A phenylalanine on a helical stretch of the target sat among several side chains of the starting nanobody, with a second phenylalanine right beside it. The target was a PKD domain-containing protein from Flavobacteriaceae, and the site combined this helical surface with neighbouring strands. Nothing was tested at the bench: all structures and effects on binding are a model's predictions.

Target sequence: MVIFSCSEDDANSFFDCLGESSVTHIRHEPNSENSLRVELEIEYNGEYSVSRVNWKYGDGNEGTGLTTNHTYSSPGTYKVEATVAINEGGSNCSFTKERSISVE

Starting nanobody: QVQLVESGGGLVQAGGSLRLSCAASGLTFSDYYMGWFRQAPGKEREFVAAISSRGRTNYADSVKGRFTISRDNSKNTQYLQMNSLKPEDTAVYYCAAFDPSLKIINLSDYYWGQGTQVTVSS

In silico complex, binder last:
């Protein structure tokens, strides 16, 4: 029977990952030449490294990478999701961020 | 059906205090980690504070020393005591409940309240 601080370690790992989420942000800019195209980026202000980003653009399309772009077929407001994975020195940390983006 | 209902928001002068409450139903409250997030207009929802099922706490740097999260398992309720409030604390505050057995922290895996508005005027 493991009777030591396993649950305490789980709480620390969970809270550390929440902290990484709190310093991670979706940035977006419209493309100056095509108003239906958006430039997307994950801004990570923590001390580790981003190992993976998976995007859902809100129109059924998906992408990957710290930076990406997407062209929508029509104007509208889309809920963009990014699933971000952070290397925490042997612990995995993944979280999702959301942002509603309007393209005209 | 899981429900999280926030209360205690309002308008307060800078330097003042508010206490937020979140009453939970439809879950085994003592098994869940609880938390508070906030979202200002045009900004992403951001982490504020969390408390484990055993009472361990964690805070965003921007609120450390000013905010205190607590829970009362007998009332299925968590609290956020907010002191020394600043205009930049103005946001909608959301109660969240997390299943700590999940390996990936996804927004869709959280239970969320409807939010309560906190407005801090200068």
């Amino acid at each position: 029977m493991v009777i030591f601080s396993c649950s305490e370690d789980d709480a620390n790992s969970f809270f550390d990952c929440l902290g990484e989420s709190s310093v991670t942000h979706i940035r977006h800019e419209p493309n100056s030449e095509n108003s239906l195209r958006v430039e997307l980026e994950i801004e990570y202000n923590g001390e580790y490294s981003v190992s993976r980003v998976n995007w859902k653009y809100g129109d059924g399309n998906e992408g990957t990478g710290l930076t990406t772009n997407h062209t929508y077929s029509s104007p509208g407001t889309y809920k963009v999701e990014a699933t971000v994975a952070i290397n925490e020195g042997g612990s995995n940390c993944s979280f999702t961020k959301e942002r509603s983006i309007s393209v005209e | 059906q899981v429900q999280l209902v926030e209360s205690g928001g309002g308008l307060v002068q800078a330097g003042g205090s508010l206490r937020l409450s979140c009453a939970a139903s439809g879950l085994t409250f003592s098994d869940y980690y609880m938390g508070w997030f906030r979202q200002a207009p045009g900004k992403e929802r951001e982490f504020v504070a969390a408390i484990s099922s055993r009472g361990r706490t964690n805070y965003a740097d921007s609120v450390k020393g000013r905010f205190t999260i607590s829970r009362d398992n007998s009332k299925n309720t968590q609290y956020l005591q907010m002191n020394s409030l600043k205009p930049e604390d103005t946001a909608v505050y959301y109660c969240a409940a997390f299943d700590p057995s999940l390996k990936i922290i996804n927004l869709s895996d959280y239970y969320w309240g409807q939010g309560t508005q906190v407005t801090v005027s200068s």

Numbering is sequential along each chain, with no antibody scheme applied. The two target phenylalanines were F15 and F14. The binder approached the helical surface with all three CDRs and some framework, while CDR3 also paired its backbone with the target strand at S94 and T96. A script chose the mutations, each time starting from the best design so far.

## Mutant 1

N106R+L107K, both in CDR3, underperformed the starting design in silico. Binder N106 had grazed the target's F95 and T96, and L107 had rested against its K97 and E98. The mutant could not be placed with confidence, so its contacts are unknown. Two new positive charges near the target's K97 may have been unwelcome, despite the nearby glutamate.

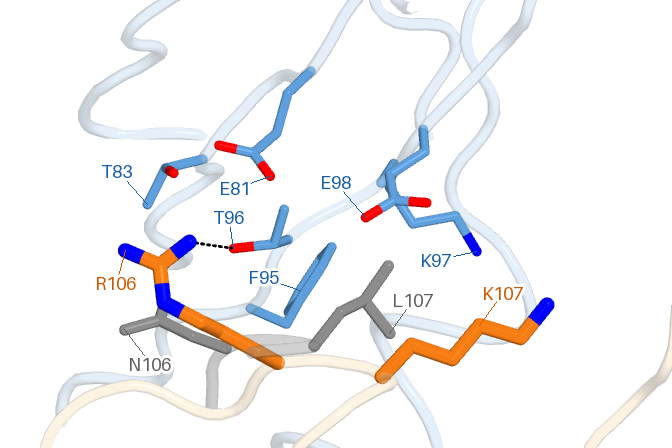
N106R+L107K beside target residues F95, T96, K97 and E98, with old side chains in gray, new ones in orange and the target's residues in blue. These views use one predicted model apiece and draw its polar contacts as dashes; the discussion ignores those that don't recur across predictions.

## Mutant 2

With Y33I+S52W, in CDR1 and CDR2, the modelled interaction got weaker. Binder Y33 had covered the target's A11, F14 and F15, while S52 only brushed A11 and F15. No reliable binding position emerged. Tryptophan may have been too bulky for the serine's space, though the loss of the tyrosine could also have mattered.

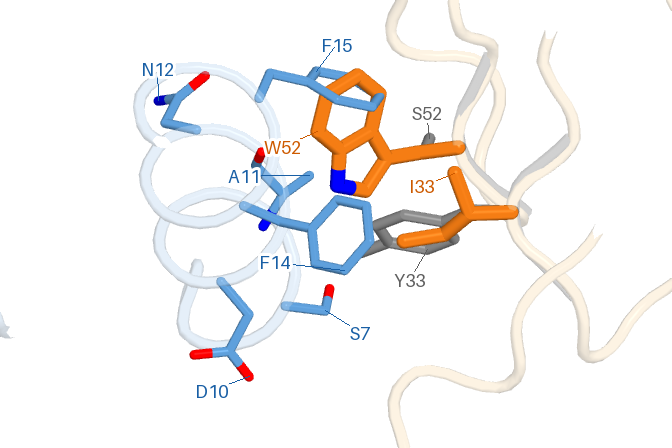
Y33I+S52W laid onto the earlier design's pose, near target A11, F14 and F15.

## Mutant 3

The CDR2 pair R56Y+T57L was predicted to destabilize the complex. Binder R56 had hydrogen-bonded to the target's N12 and lain against F15, which T57 scarcely reached. The mutant's placement was uncertain. A rigid ring at 56 may fit this spot less easily than a flexible chain.

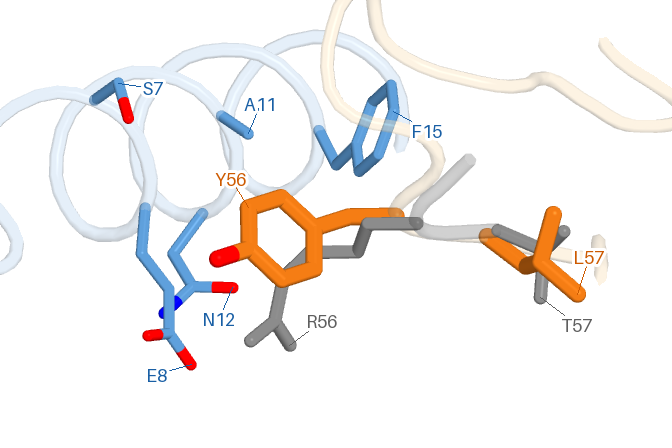
R56Y+T57L laid onto the earlier design's pose, near target E8, N12 and F15.

## Mutant 4

I51R+Y110R, in CDR2 and CDR3, was predicted to bind more weakly than the start. Binder I51 had only skimmed the target's F15, and Y110 its L18. The model found no dependable arrangement for the mutant. Both mutations brought charge near hydrophobic target residues, a plausible cost.

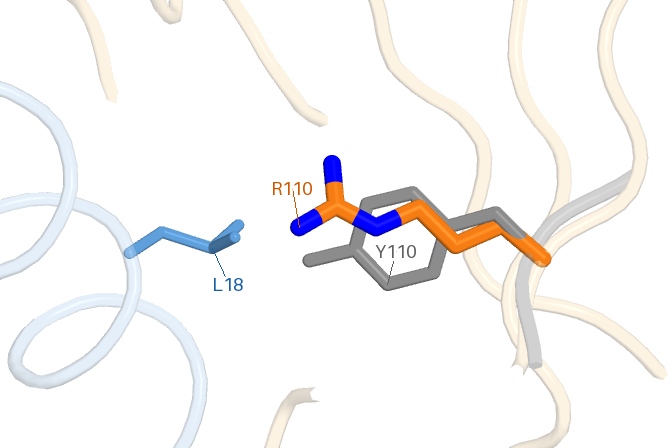
Y110R laid onto the earlier design's pose, beside target L18.

## Mutant 5

D31T+R56L+I105V+Y110F outperformed the start in silico and became the best design so far. Binder position 31, in CDR1, had no steady contact before or after. L56 gave up the arginine's contacts with the target's N12 and F15 and settled against E8 and A11. V105 kept the isoleucine's hold on target F14, C17, L18 and F95, along with the backbone hydrogen bonds to S94 and T96.

Binder F110 lay against the target's F14 and L18, where tyrosine had only grazed L18. Dropping the hydroxyl may have let the ring sit closer to this nonpolar patch, but no single mutation can take the credit. Elsewhere, binder R54 drew against target S7, and L107 left target E98.

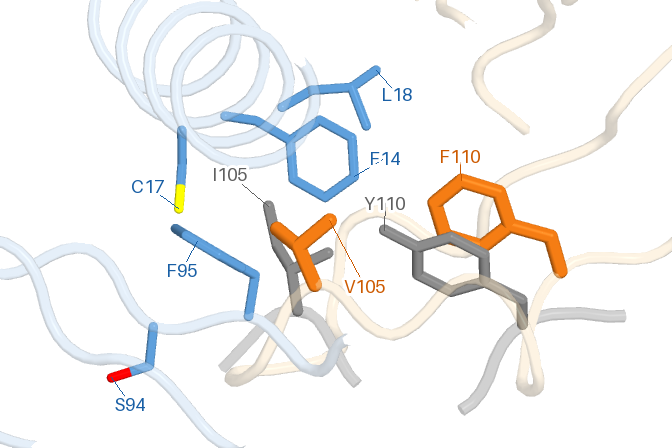
I105V+Y110F with target F14, C17, L18 and F95.

## Mutant 6

Y33F+R54L left predicted binding about unchanged and was not carried forward. Binder F33 touched the target's D10, A11 and F14 but no longer F15. In CDR2, L54 stayed against target S7 without the arginine's hydrogen bond. Binder I104 and V105 also lost contact with target F95, and V105 lost its backbone bond to T96. The contacts do not show what offset these losses.

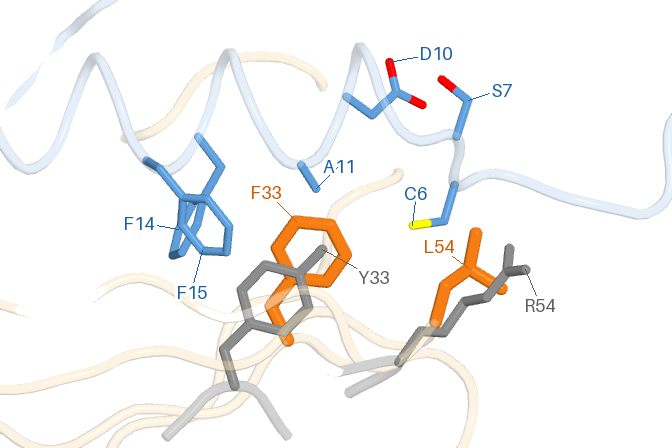
Y33F+R54L with target S7, D10, A11, F14 and F15.

## Mutant 7

Y33L+L56R+N106K+F110H was predicted to bind far more weakly than the best design so far. Binder Y33 and F110 had both met the target's F14, L56 had met E8 and A11, and N106 had leaned on T96. No trustworthy complex was obtained. A more polar histidine against target F14 and L18 is one possible cause, but any of the mutations could have contributed.

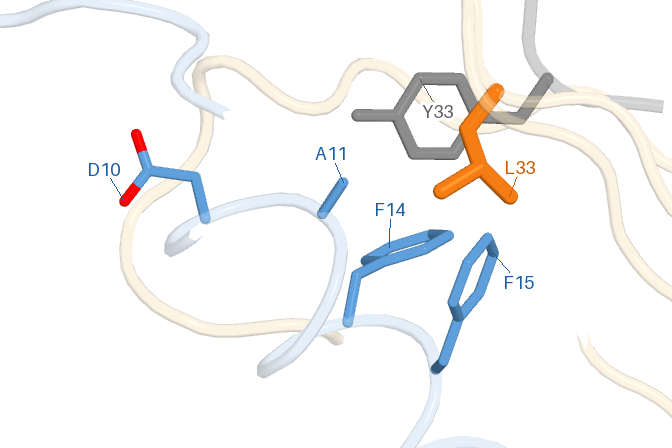
Y33L with target D10, A11, F14 and F15.

## Mutant 8

The modelled interaction got much weaker with Y33L+V105Y, and the binder's position became uncertain. Besides removing the ring at 33, this pair altered the CDR3 valine nestled among the target's F14, C17, L18 and F95. Tyrosine was probably too large for that space and may have disturbed the adjoining backbone pairing.

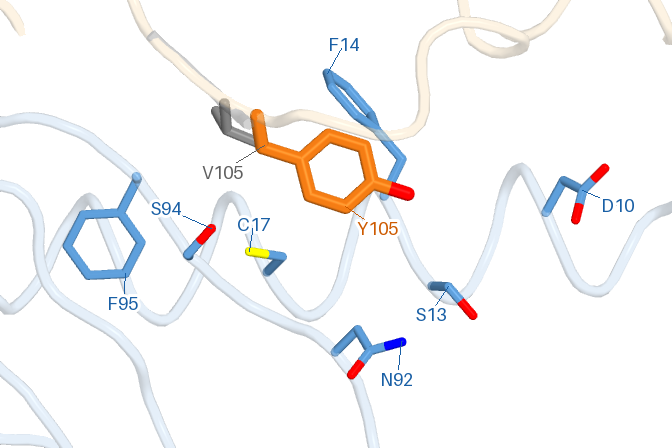
V105Y with target F14, C17, S94 and F95.

## Mutant 9

I51L alone was predicted to destabilize the complex severely. Binder I51 had made only glancing contact with the target's F15, and the mutant had no reliable placement, so contacts do not explain the result. This position usually points into a nanobody's core, where the exact shape of isoleucine may support CDR2.

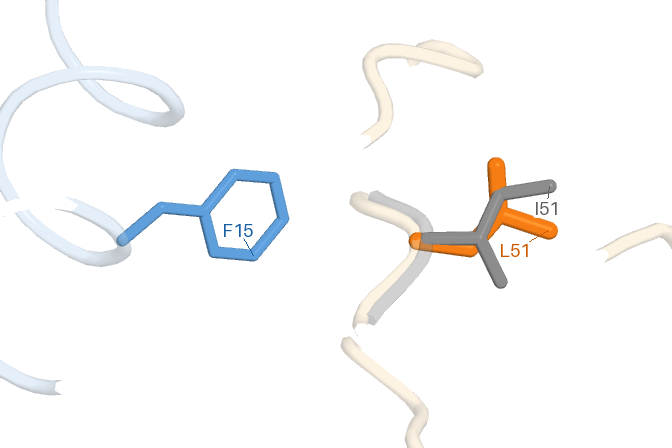
I51L laid onto the earlier design's pose, near target F15.

## Mutant 10

Y33K+I51V+T57V+L107V underperformed badly in silico. Binder I51 and T57 had been at the fringe of the target's F15, and L107 by now only brushed its L18. The model could not settle on a complex. Lysine put a charge where tyrosine had covered the target's two phenylalanines, and I51 was disturbed again; either may have been costly.

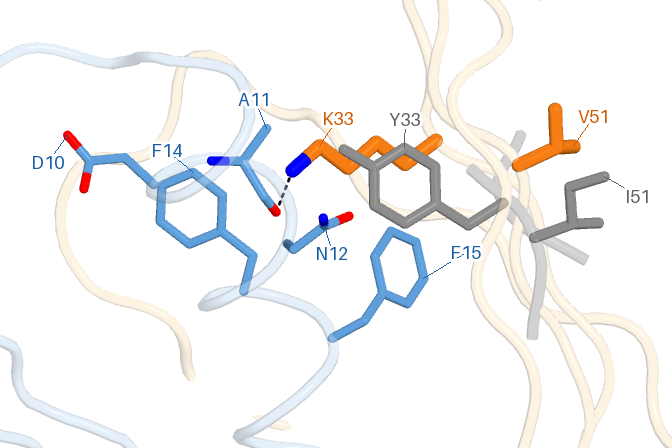
Y33K+I51V with target A11, F14 and F15.

## Mutant 11

For Y33H+V105A, the model predicted much weaker binding and gave no dependable structure. Histidine replaced the binder's tyrosine over target A11, F14 and F15. Alanine would fill less of the hollow between the target's F14, C17, L18 and F95 than valine did, a likely penalty, though it was never tried alone.

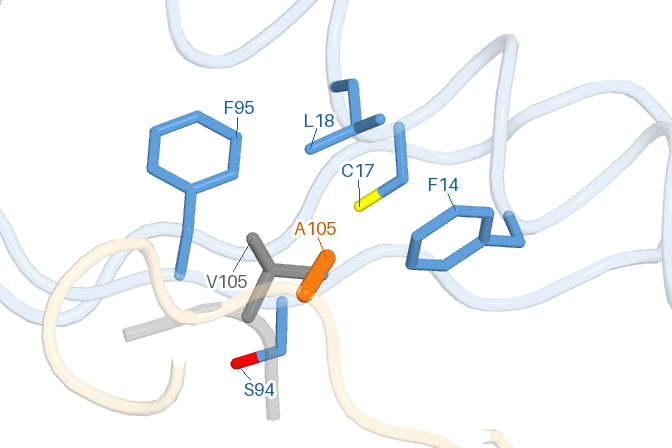
V105A with target F14, C17, L18 and F95.

## Mutant 12

Y33V+S52T+F98Y+S108G was predicted to destabilize the complex greatly. Binder Y33 and S52 had both touched the target's F15. In CDR3, F98 had lain against target F14 and L18, and S108 had hydrogen-bonded to target E98. The new contacts could not be established. Glycine cannot make that side-chain bond, and tyrosine brought a hydroxyl to a nonpolar patch, so several causes are possible.

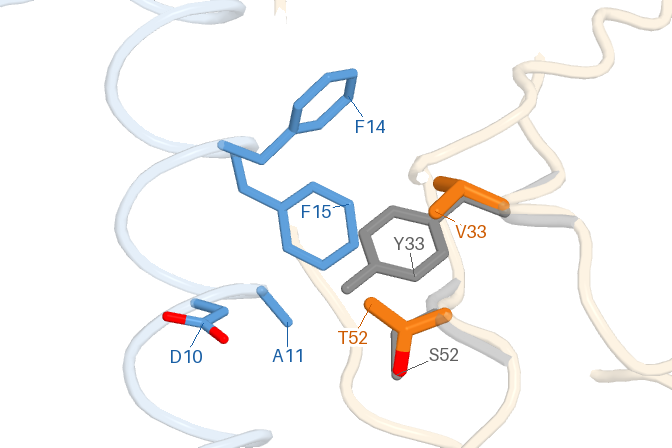
Y33V+S52T laid onto the earlier design's pose, near target A11, F14 and F15.

## Mutant 13

The reversion V105I made the modelled interaction stronger and gave a new best design so far. Binder I105 met the same target residues as valine, F14, C17, L18 and F95, and kept the backbone bonds to S94 and T96. Binder R54 eased away from target S7. The contacts show no obvious gain, but the extra carbon may have filled the hollow better in this background.

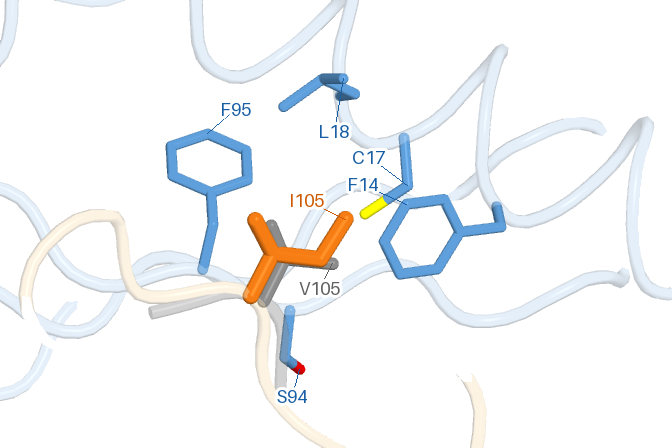
V105I with target F14, C17, L18, S94 and F95.

## Mutant 14

Y33N+S108R was predicted to bind more tightly than mutant 13, and both mutations were kept. The smaller binder N33 touched only the target's F15, giving up A11 and F14. R108 replaced the serine's hydrogen bond to target E98 with a salt bridge and close contact, although it also approached the like charge of target K79.

Elsewhere, binder E44 gained a salt bridge to target K97, N58 a hydrogen bond to target D16, and F98 a contact with target F15. Better charge pairing is a plausible explanation, but the two mutations were not separated. A ring at 33 was evidently not essential in this design.

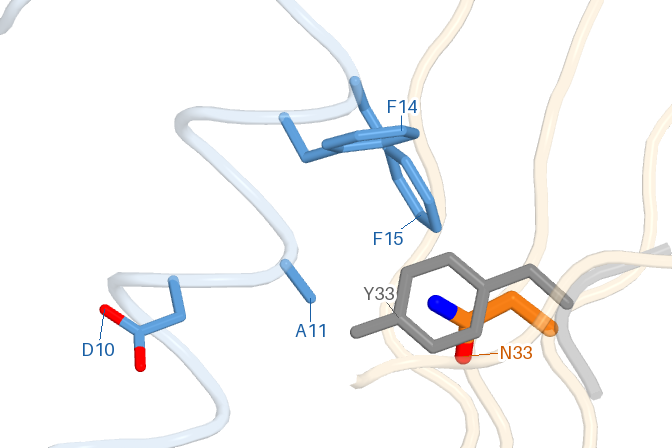
Y33N with target D10, A11, F14 and F15.

## Mutant 15

K103Q+I105V, both in CDR3, was predicted to stabilize the complex further and became the best design so far. Binder K103 had grazed the target's D10, F14 and S94, whereas Q103 grazed only F14. V105 preserved the isoleucine's contacts and backbone bonds. These small differences do not explain the gain. Since isoleucine had beaten valine in mutant 13, glutamine may have been responsible, or the preference at 105 may have shifted with the background.

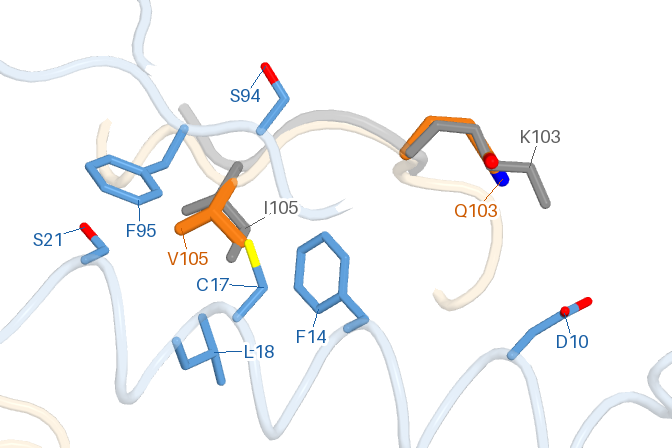
K103Q+I105V with target D10, F14, C17, L18 and F95.

## Mutant 16

L56H fell far below the best design so far in silico. Binder L56 had spanned the target's E8, A11 and N12, whereas histidine touched only N12, forming a hydrogen bond there. Binder N58 gained a hydrogen bond to the backbone of target F15, and framework F37 lost target L18. The new polar bonds apparently did not repay the lost nonpolar contact.

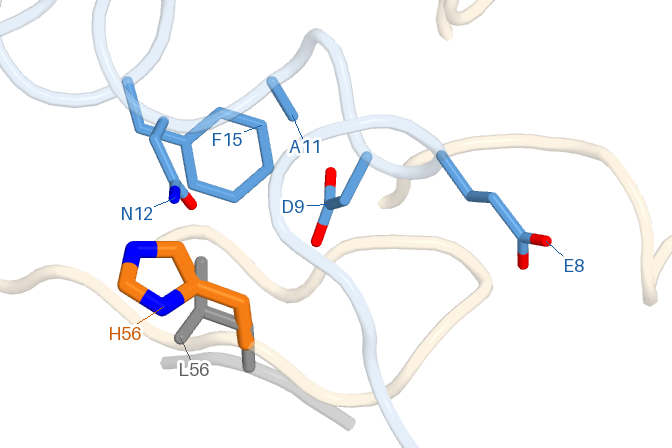
L56H with target E8, A11, N12 and F15.

## Mutant 17

With R54D+N58M, both in CDR2, the modelled interaction got far weaker. Binder R54 had hydrogen-bonded to the target's S7, while D54 made no lasting contact. M58 stayed on target F15 and reached L18, but lost the asparagine's hydrogen bonds to N12 and D16. In the framework, F37 lost target L18, and E44 lost both its close fit against target H25 and its salt bridge to K97. Aspartate may also have been repelled by this acidic stretch of the target.

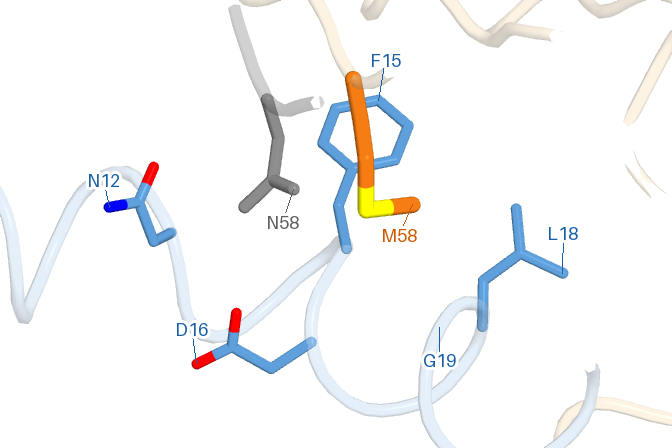
N58M with target N12, F15, D16 and L18.

## What the predictions favor

The best design overall was mutant 15, carrying D31T+Y33N+R56L+K103Q+I105V+S108R+Y110F. It far outperformed the start in silico, and its interface was predicted with confidence.

Final nanobody: QVQLVESGGGLVQAGGSLRLSCAASGLTFSTYNMGWFRQAPGKEREFVAAISSRGLTNYADSVKGRFTISRDNSKNTQYLQMNSLKPEDTAVYYCAAFDPSLQIVNLRDFYWGQGTQVTVSS

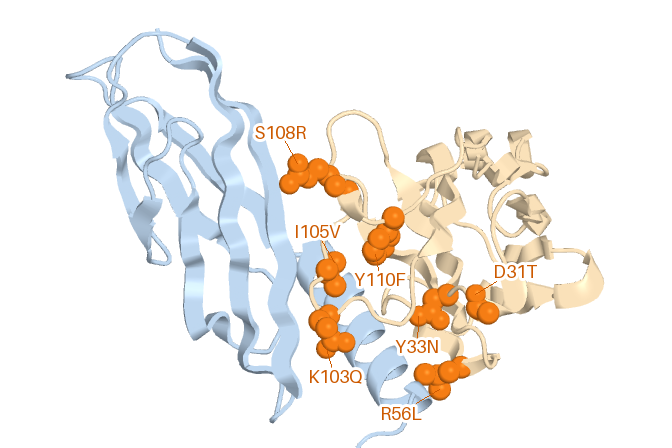
The whole final complex, with the target in pale blue, the binder in pale orange and side chains that differ from the start as orange spheres.

The predictions favor nonpolar cover for the target's F14, F15 and L18. Binder F98 and F110 supplied aromatic rings, backed by L102 and framework F37 and F47, while the small N33, A50 and S52 bordered target F15. Binder 105 suited valine or isoleucine, filling the hollow by target C17 and F95 while its backbone paired with S94 and T96. At 56, leucine against target E8, A11 and N12 was clearly preferred to histidine.

Around that centre, the favored design had matched polar partners: binder N58 for target N12 and D16, R54 for S7, E44 for H25 and K97, and R108 for E81 and E98.

The predictions argue against replacing binder I51, even with leucine. More tentatively, since these came in combinations, they argue against tyrosine or alanine at 105, arginine or histidine at 110, positive charge at 106, and giving up the polar pair R54 and N58. Position 33 remained unresolved: tyrosine, phenylalanine and asparagine all appeared in designs that scored well, but no mutation there was tried alone.